# Shaping a helical minibinder against Cyclin Y-like 1

We start with a minibinder of 63 residues that lays three helices and an N-terminal loop against our target, Cyclin Y-like 1. All the structures and binding outcomes we discuss come from computation, not measurement.

Here is the target: MFALRDSDRSLDIFDEKLHPLSREPVPDDYSYVDPEHKLIYRFVRTLFSAAQLTAECAIVTLVYLERLLTYAELDICPANWKRIILGAILLASKVWDDQAVWNVDYCQILKDITVEDMNEMERQFLELLQFNINVPASVYAKYYFDLRQLADDNNLSFPLEPLNNQRAQKLEAISRLCEDKYKDLSRAAMRRSLSADNLIGVRRSNAVLS

And here is the starting design: MKKKFSDDDFKQLVFAFLEALIYARIGKNPKSAKKIFSAFFKFIKSGSDDEEELLDLLDEVLE

In silico complex, binder last:
Amino acid sequence: MFALRDSDRSLDIFDEKLHPLSREPVPDDYSYVDPEHKLIYRFVRTLFSAAQLTAECAIVTLVYLERLLTYAELDICPANWKRIILGAILLASKVWDDQAVWNVDYCQILKDITVEDMNEMERQFLELLQFNINVPASVYAKYYFDLRQLADDNNLSFPLEPLNNQRAQKLEAISRLCEDKYKDLSRAAMRRSLSADNLIGVRRSNAVLS
Amino acid sequence: MKKKFSDDDFKQLVFAFLEALIYARIGKNPKSAKKIFSAFFKFIKSGSDDEEELLDLLDEVLE
């Protein structure tokens, strides 16, 4: 990481003033004043505690957040960091556990976001990921061992064990099913659009060829 | 001998990592992640369970 990205660009769905999370007022200078690290830490801690999410889910959250930053070339900025984090947490919670927290449950925790707003944010988050939702066991293991190495470098024993084979296979299977489902829905929507364009294009193409 | 830390300490480690990633990306010093992890491990080694003490230490190292 050689340079910080300095961009004001963000999608409207991730802007916390255009799409509020809570009933607390958003300051007028929210988009250009960097949040204090304490605010960031407390936001993540509070959300994980309220939704009773596990440390393993936080590791999956890191996977999706880093993928988003890599694939979308989207810059995290003062206006969008809360909703970007929420999107990553939402997705991670759904692939980590069969009985994941539902979008309506997050709405009850945050109080000012509607289910429709959550659904749209989830959809745009998935599109930015290019629907790369699959978490192979090797990918989770990489993040796990990187964190374990940081603990080892500091003479601390890492308390979390690697996923056993059954749990790693479950994470990979659920995340792959989610990925396949959303890719199929995207292809179906694209095929429907192409079918409309294809009917128009077939007529134009036949005229040219003939 | 390596000092073990609790499941709550592990959650705090992962949350510190999330914070560091986000803080570095919002346009702060790109070495912020290393400083945040160093501060977190110093806090854990101290044996304190006061989360506000951690947050104050993070303020100090990130200035």

The binder's first helix runs along a largely hydrophobic groove. Its loop and second helix gather around target Leu156, while its third helix brings acidic side chains to target Lys38, Arg42 and Arg45.

Each round adds mutations to the running best, and only improvements carry forward. Mutated residues always belong to the binder, and the partners they touch belong to the target.

## The first helix and target Tyr41

Round 1 puts glutamate in place of Lys11, which touches target Ala55; proline in place of Glu19, which lies against His37, Ile40 and Tyr41; and threonine in place of Gly27, which has no regular partner. Predicted binding is improved, and we keep all three.

Glu11 still meets Ala55, Pro19 trades His37 for Val44, and Thr27 reaches Asp34. Removing a charge from a fairly nonpolar patch may help, though we cannot separate the three effects.

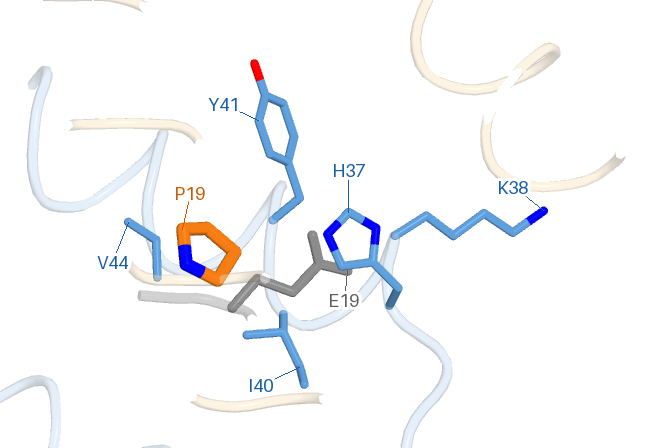
Proline in place of Glu19 near target His37, Ile40, Tyr41 and Val44, with the old side chain gray, the new one orange and the target's residues blue. Only one of the repeated predictions is pictured each time, with dashes for its possible hydrogen bonds; only those that persist from model to model count as bonds in the text.

Round 2 tries isoleucine in place of Phe15, now resting on target Phe48, Thr54 and Ala58, and glutamine in place of Pro19, beside Ile40, Tyr41 and Val44. Predicted affinity rises, giving a new running best.

Ile15 settles among Tyr41, Val44, Arg45 and Phe48, and Gln19 hydrogen-bonds to the His37 backbone. Glutamine also restores the backbone NH that proline lacks, which plausibly steadies the helix.

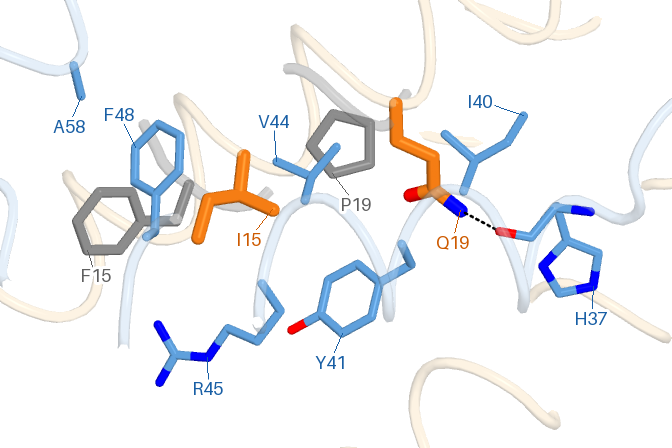
Isoleucine in place of Phe15 and glutamine in place of Pro19, with target His37, Tyr41, Val44 and Phe48.

## Around target Leu156 and Phe158

In round 3 we have isoleucine in place of Phe10, which nestles among target Ala55, Ile59, Tyr144, Leu147 and Phe158, and leucine in place of Glu52, the salt-bridge partner of Arg42. Predicted binding is reduced.

Ile10 reaches Pro159 and Leu160 but lets go of Ile59, Tyr144 and Leu147, while Leu52 only grazes Arg42. An underfilled pocket, the lost charge pair or both could be responsible.

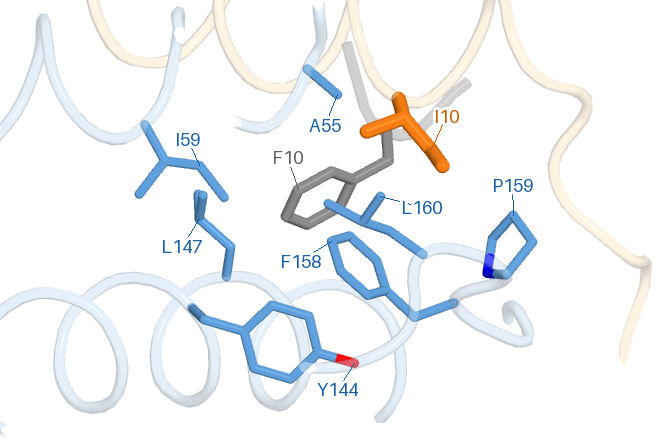
Isoleucine in place of Phe10, with target Ile59, Tyr144, Leu147 and Phe158.

Round 4 brings methionine in place of Phe5, which touches target Ala151, Leu156 and Phe158, and alanine in place of Phe41, which covers Leu150, Ala151, Asn154 and Leu156. Predicted affinity falls.

Met5 lies on Leu156 and Pro159 without the earlier backbone hydrogen bond to Ser157, and Ala41 reaches only Asn154. A methyl group probably cannot cover the surface that the ring did.

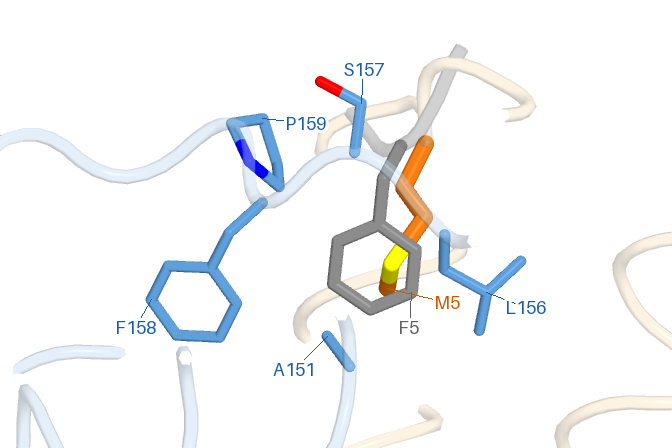
Methionine in place of Phe5, with target Ala151 and Leu156 through Pro159.

Round 5 combines phenylalanine in place of Leu13, next to target Leu147; threonine in place of Leu21, against Leu65 and Leu69; and glutamine in place of Phe40, which makes no lasting contact. The result is reduced predicted binding.

Phe13 spreads onto Leu150, Ala151, Leu156 and Phe158, Thr21 disengages, and Gln40 brushes Tyr41. Binder Lys3 loses its backbone bond to Ser157, so the new ring may be crowding the binder's own loop.

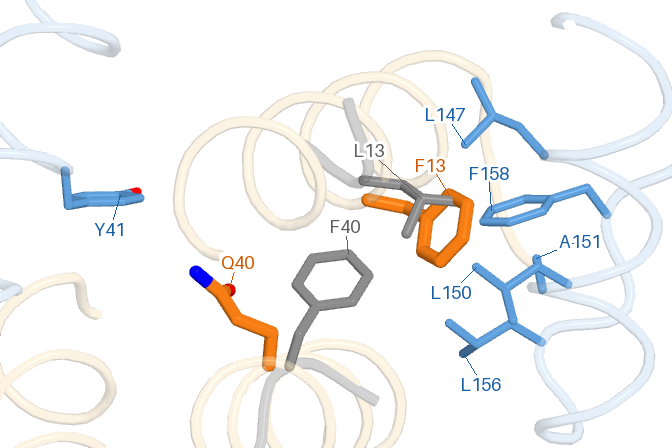
Phenylalanine in place of Leu13 and glutamine in place of Phe40, with target Tyr41, Leu147, Leu156 and Phe158.

## The central groove and the patch at target Trp81

Round 6 puts isoleucine in place of Leu18, which faces target Val44, Phe48 and Leu62, and isoleucine in place of Leu58, beside His37. Predicted binding is improved, so both carry forward.

Each keeps its partners, and Ile18 adds Leu65. Elsewhere, binder Gln19 bonds to the His37 side chain and Lys2 pairs with Asp152. Since these isomers are the same size, a better match in shape is the likely explanation.

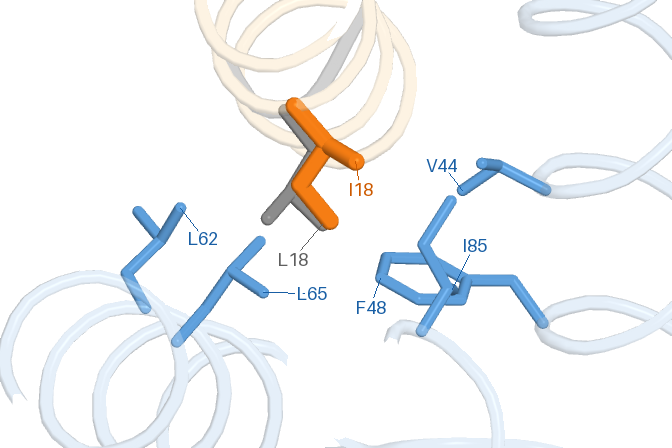
Isoleucine in place of Leu18, with target Val44, Phe48, Leu62 and Leu65.

For round 7, take proline in place of Glu11, now touching target Phe48, and valine in place of Ile26, which sits against Asp34, Pro35, Ile76, Cys77, Pro78 and Trp81. Predicted binding is essentially unchanged, and neither is kept.

Pro11 hardly reaches Phe48, and Val26 gives up Asp34 and Trp81. This patch apparently tolerates a slightly smaller branched residue.

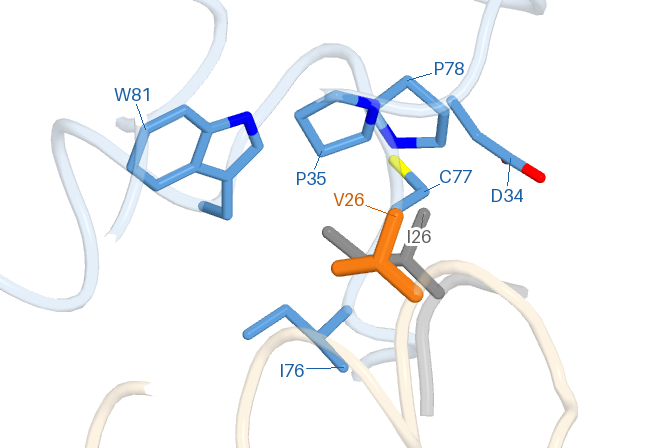
Valine in place of Ile26, with target Asp34, Pro35, Ile76 and Trp81.

Round 8 has leucine in place of Gln19, which hydrogen-bonds to target His37, and aspartate in place of Glu51, which bonds to Tyr41 and pairs with Arg45. Predicted affinity stays about level.

Leu19 leans on His37, Ile40 and Tyr41, and Asp51 preserves both polar interactions. Nonpolar packing may make up for glutamine's hydrogen bonds.

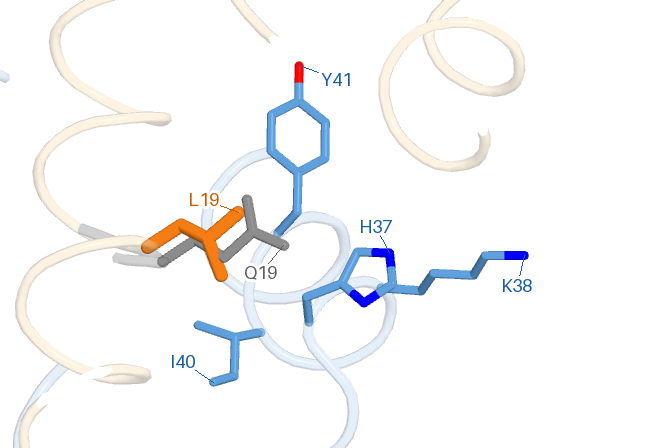
Leucine in place of Gln19, with target His37, Ile40 and Tyr41.

Round 9 introduces tyrosine in place of Ile18, among target Val44, Phe48, Leu62 and Leu65, and methionine in place of Ile26, on the Trp81 patch. Here predicted affinity falls.

Tyr18 adds Ile85 and hydrogen bonds to Thr61, and Met26 retains every partner, so the contacts don't explain the loss. Strain from fitting a large ring into the groove is one possibility.

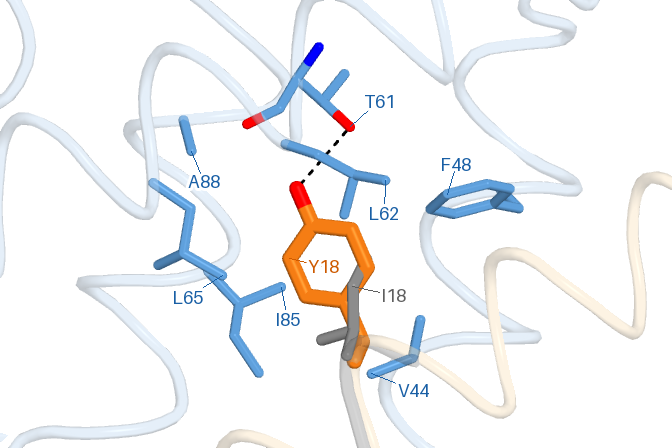
Tyrosine in place of Ile18, with target Phe48, Thr61, Leu65 and Ile85.

In round 10 we see lysine in place of Leu21, which touches target Leu69, and isoleucine in place of Arg25, which lies across Leu69 and Ile76. Predicted binding is about unchanged.

Lys21 forms a salt bridge with Glu66, and Ile25 holds only Leu69. A charge pair at the groove's edge may gain little because water competes for both partners.

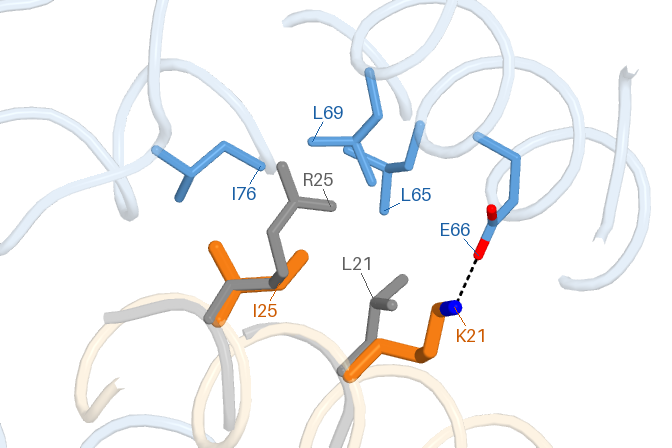
Lysine in place of Leu21 and isoleucine in place of Arg25, with target Glu66, Leu69 and Ile76.

Round 11 puts tyrosine in place of Ser6, which skims target Pro159, and tryptophan in place of Ile26, on the Trp81 patch. Predicted affinity falls sharply.

Tyr6 finds no stable partner, Trp26 keeps all of the patch except Asp34, and binder Lys2 loses Asp152, Asn155 and Leu156. The indole may be too bulky, or the mutation in the loop may unsettle its grip.

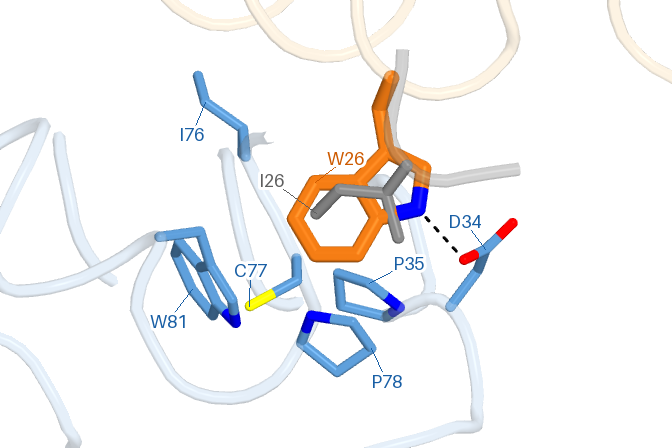
Tryptophan in place of Ile26, with target Pro35, Ile76, Pro78 and Trp81.

## Target His37 and the edges of the interface

Round 12 pairs valine in place of Gln19, the hydrogen-bond partner of target His37, with lysine in place of Arg25, over Leu69 and Ile76. Predicted affinity hardly moves.

Val19 contacts His37, Ile40 and Tyr41, while Lys25 retains Ile76. Again, the hydrogen bonds at position 19 look replaceable.

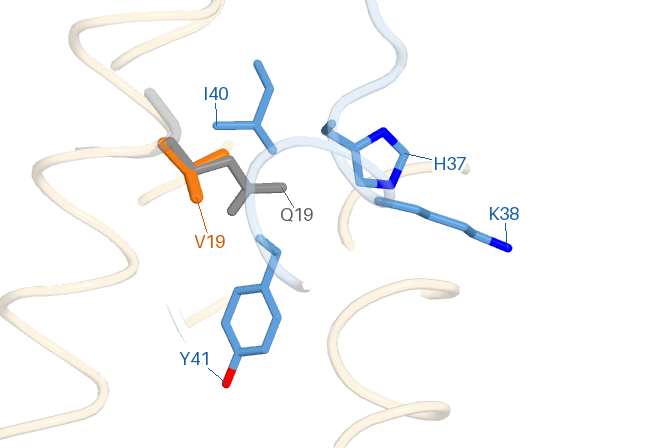
Valine in place of Gln19, with target His37, Ile40 and Tyr41.

Round 13 takes leucine in place of Gln19 and leucine in place of Ile58, both neighbors of target His37. This leaves predicted binding essentially unchanged.

Leu19 touches His37 and Ile40, and Leu58 stays on His37. That position 58 can revert hints, without proving it, that Ile18 mattered more in round 6.

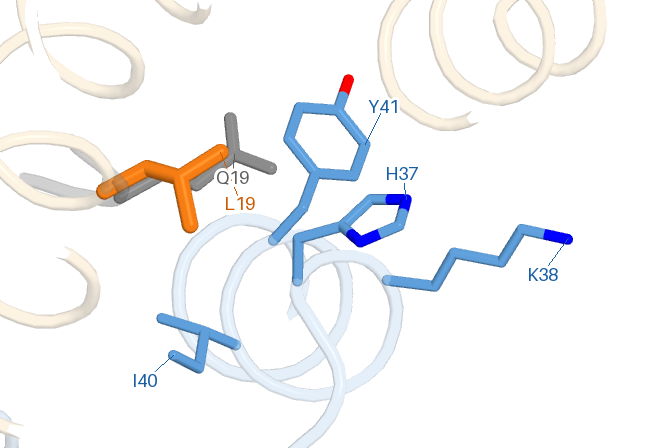
Leucine in place of Gln19, beside target His37, Lys38, Ile40 and Tyr41.

Round 14 offers asparagine in place of Gln19, bonded to target His37, and phenylalanine in place of Leu54, against Tyr41. Predicted affinity holds about steady.

Asn19 keeps Ile40 and Tyr41 but loses the His37 bonds, and Phe54 still meets just Tyr41. Neither site seems to demand an exact fit.

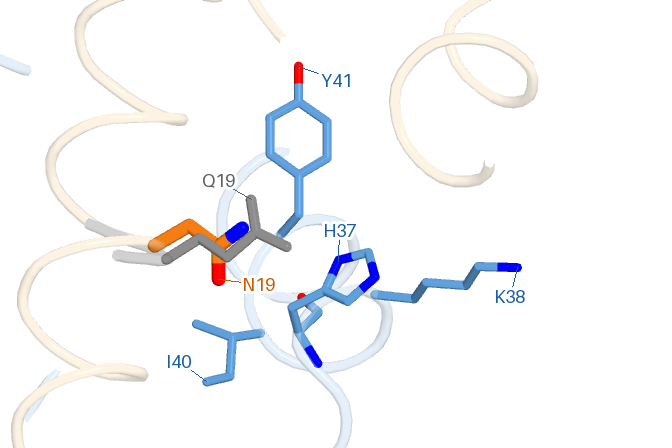
Asparagine in place of Gln19, with target His37, Ile40 and Tyr41.

Round 15 brings methionine in place of Phe5, now on target Ala151, Leu156, Phe158 and Pro159, and threonine in place of Leu21, on Leu69. Predicted affinity rises, and this becomes the running best.

Met5 holds Leu156, Pro159 and the backbone bond to Ser157, Thr21 lightly brushes Glu66 and Leu69, and binder Phe10 gains Pro159. These contacts offer no clear reason for the gain. Both mutations appeared in losing rounds, which suggests that their companions there, or the earlier background, caused those losses.

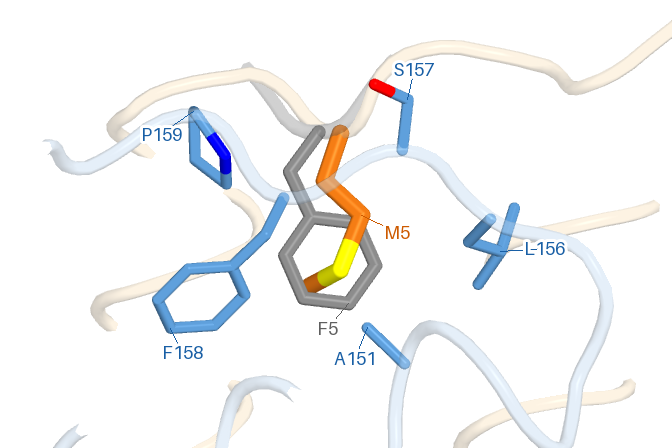
Methionine in place of Phe5, with target Leu156, Ser157, Phe158 and Pro159.

## Along the target helix from His37 to Phe48

Round 16 combines aspartate in place of Glu11, on target Phe48; methionine in place of Gln19, bonded to His37; and tyrosine in place of Glu51, paired with Arg45. Predicted binding is roughly unchanged.

Asp11 loses contact, Met19 covers His37, Ile40 and Tyr41, and Tyr51 lies against Tyr41 and Arg45 without a salt bridge. Packing may be offsetting the lost polar interactions.

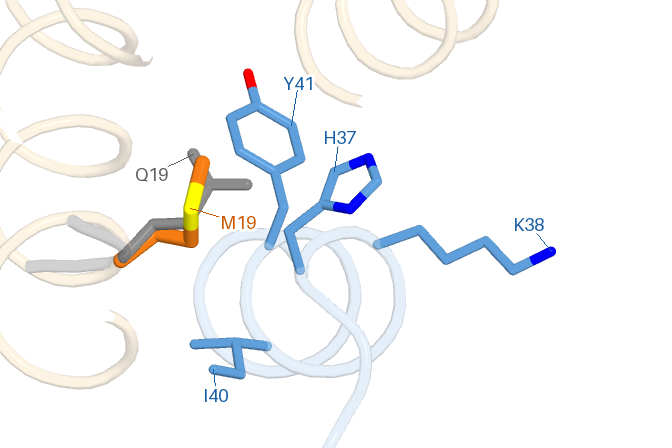
Methionine in place of Gln19, with target His37, Ile40 and Tyr41.

Round 17 tries glycine in place of Ile22, which sits among target Ile40, Leu65, Ile76, Trp81 and Ile85, and tyrosine in place of Leu55, against His37, Lys38, Tyr41 and Arg42. Predicted binding is greatly reduced.

Tyr55 keeps its neighbors and adds a hydrogen bond to Arg42, but Gly22 scarcely reaches even Ile40. Glycine probably leaves a hydrophobic pocket empty and may also loosen the helix.

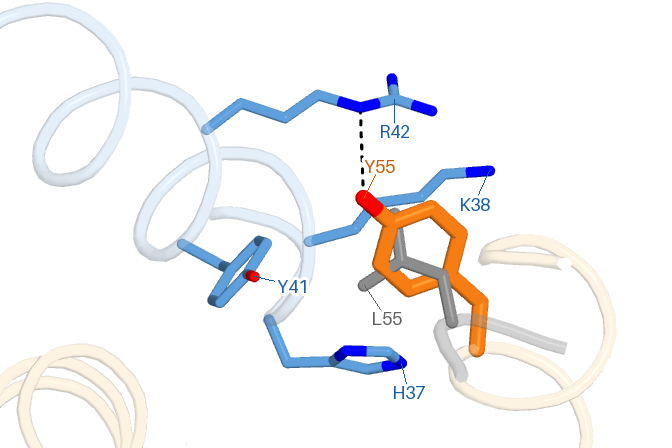
Tyrosine in place of Leu55, with target His37, Lys38, Tyr41 and Arg42.

Round 18 has tyrosine in place of Lys3, which touches target Leu156 and bonds to the Ser157 backbone; histidine in place of Lys4, on Ser157 and Pro159; and aspartate in place of Ile22, in the pocket between Ile40 and Trp81. Predicted affinity falls steeply.

The binder can no longer be placed reliably, so we have no new contacts to read. The cost of burying a charge at position 22 is a likely cause, although the loop mutations may contribute.

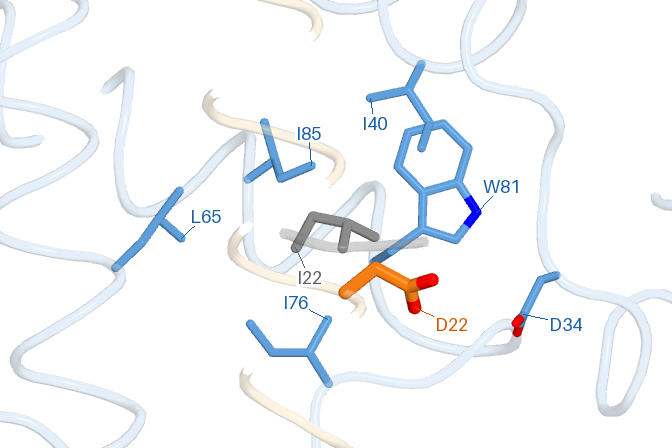
Aspartate in place of Ile22, with target Ile40, Leu65, Ile76, Trp81 and Ile85.

## The whole interface

The best design overall comes from round 15: MKKKMSDDDFEQLVIAFIQATIYARITKNPKSAKKIFSAFFKFIKSGSDDEEELLDLIDEVLE

It differs from the start by Met5, Glu11, Ile15, Ile18, Gln19, Thr21, Thr27 and Ile58. Its predicted binding is greatly improved, and its interface is modelled with confidence.

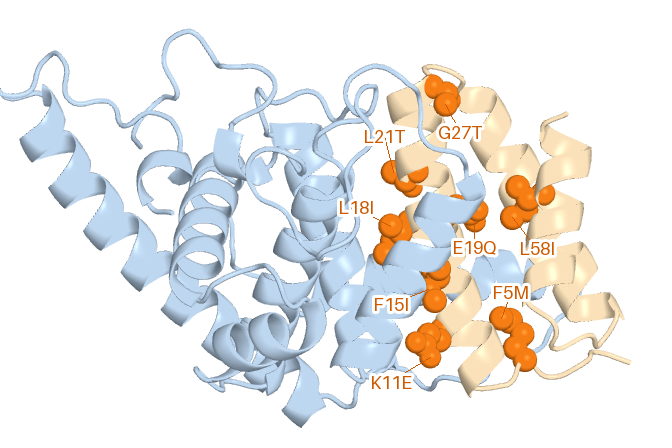
The final complex, with the target pale blue, the binder pale orange and the side chains that differ from the start as orange spheres.

So what does this target want? Mutations always came in groups, so our reading of each position is an inference. The predictions favor a well-fitted hydrophobic face on the binder's first helix: an aromatic ring at position 10 and medium-sized, branched side chains at 15, 18, 22 and 26. Around that face, they favor keeping binder Phe41 over target Leu150 and Leu156, and a loop whose backbone pairs with target Ser157. The best design also keeps binder Glu52 and Asp59 opposite target Arg42 and Lys38. Binder positions 11, 19, 21, 25 and 51 accept varied chemistry.

The predictions argue against glycine or aspartate at binder position 22, smaller side chains at 10 or 41, and large rings at 13, 18 or 26, even where a ring touches more of the target.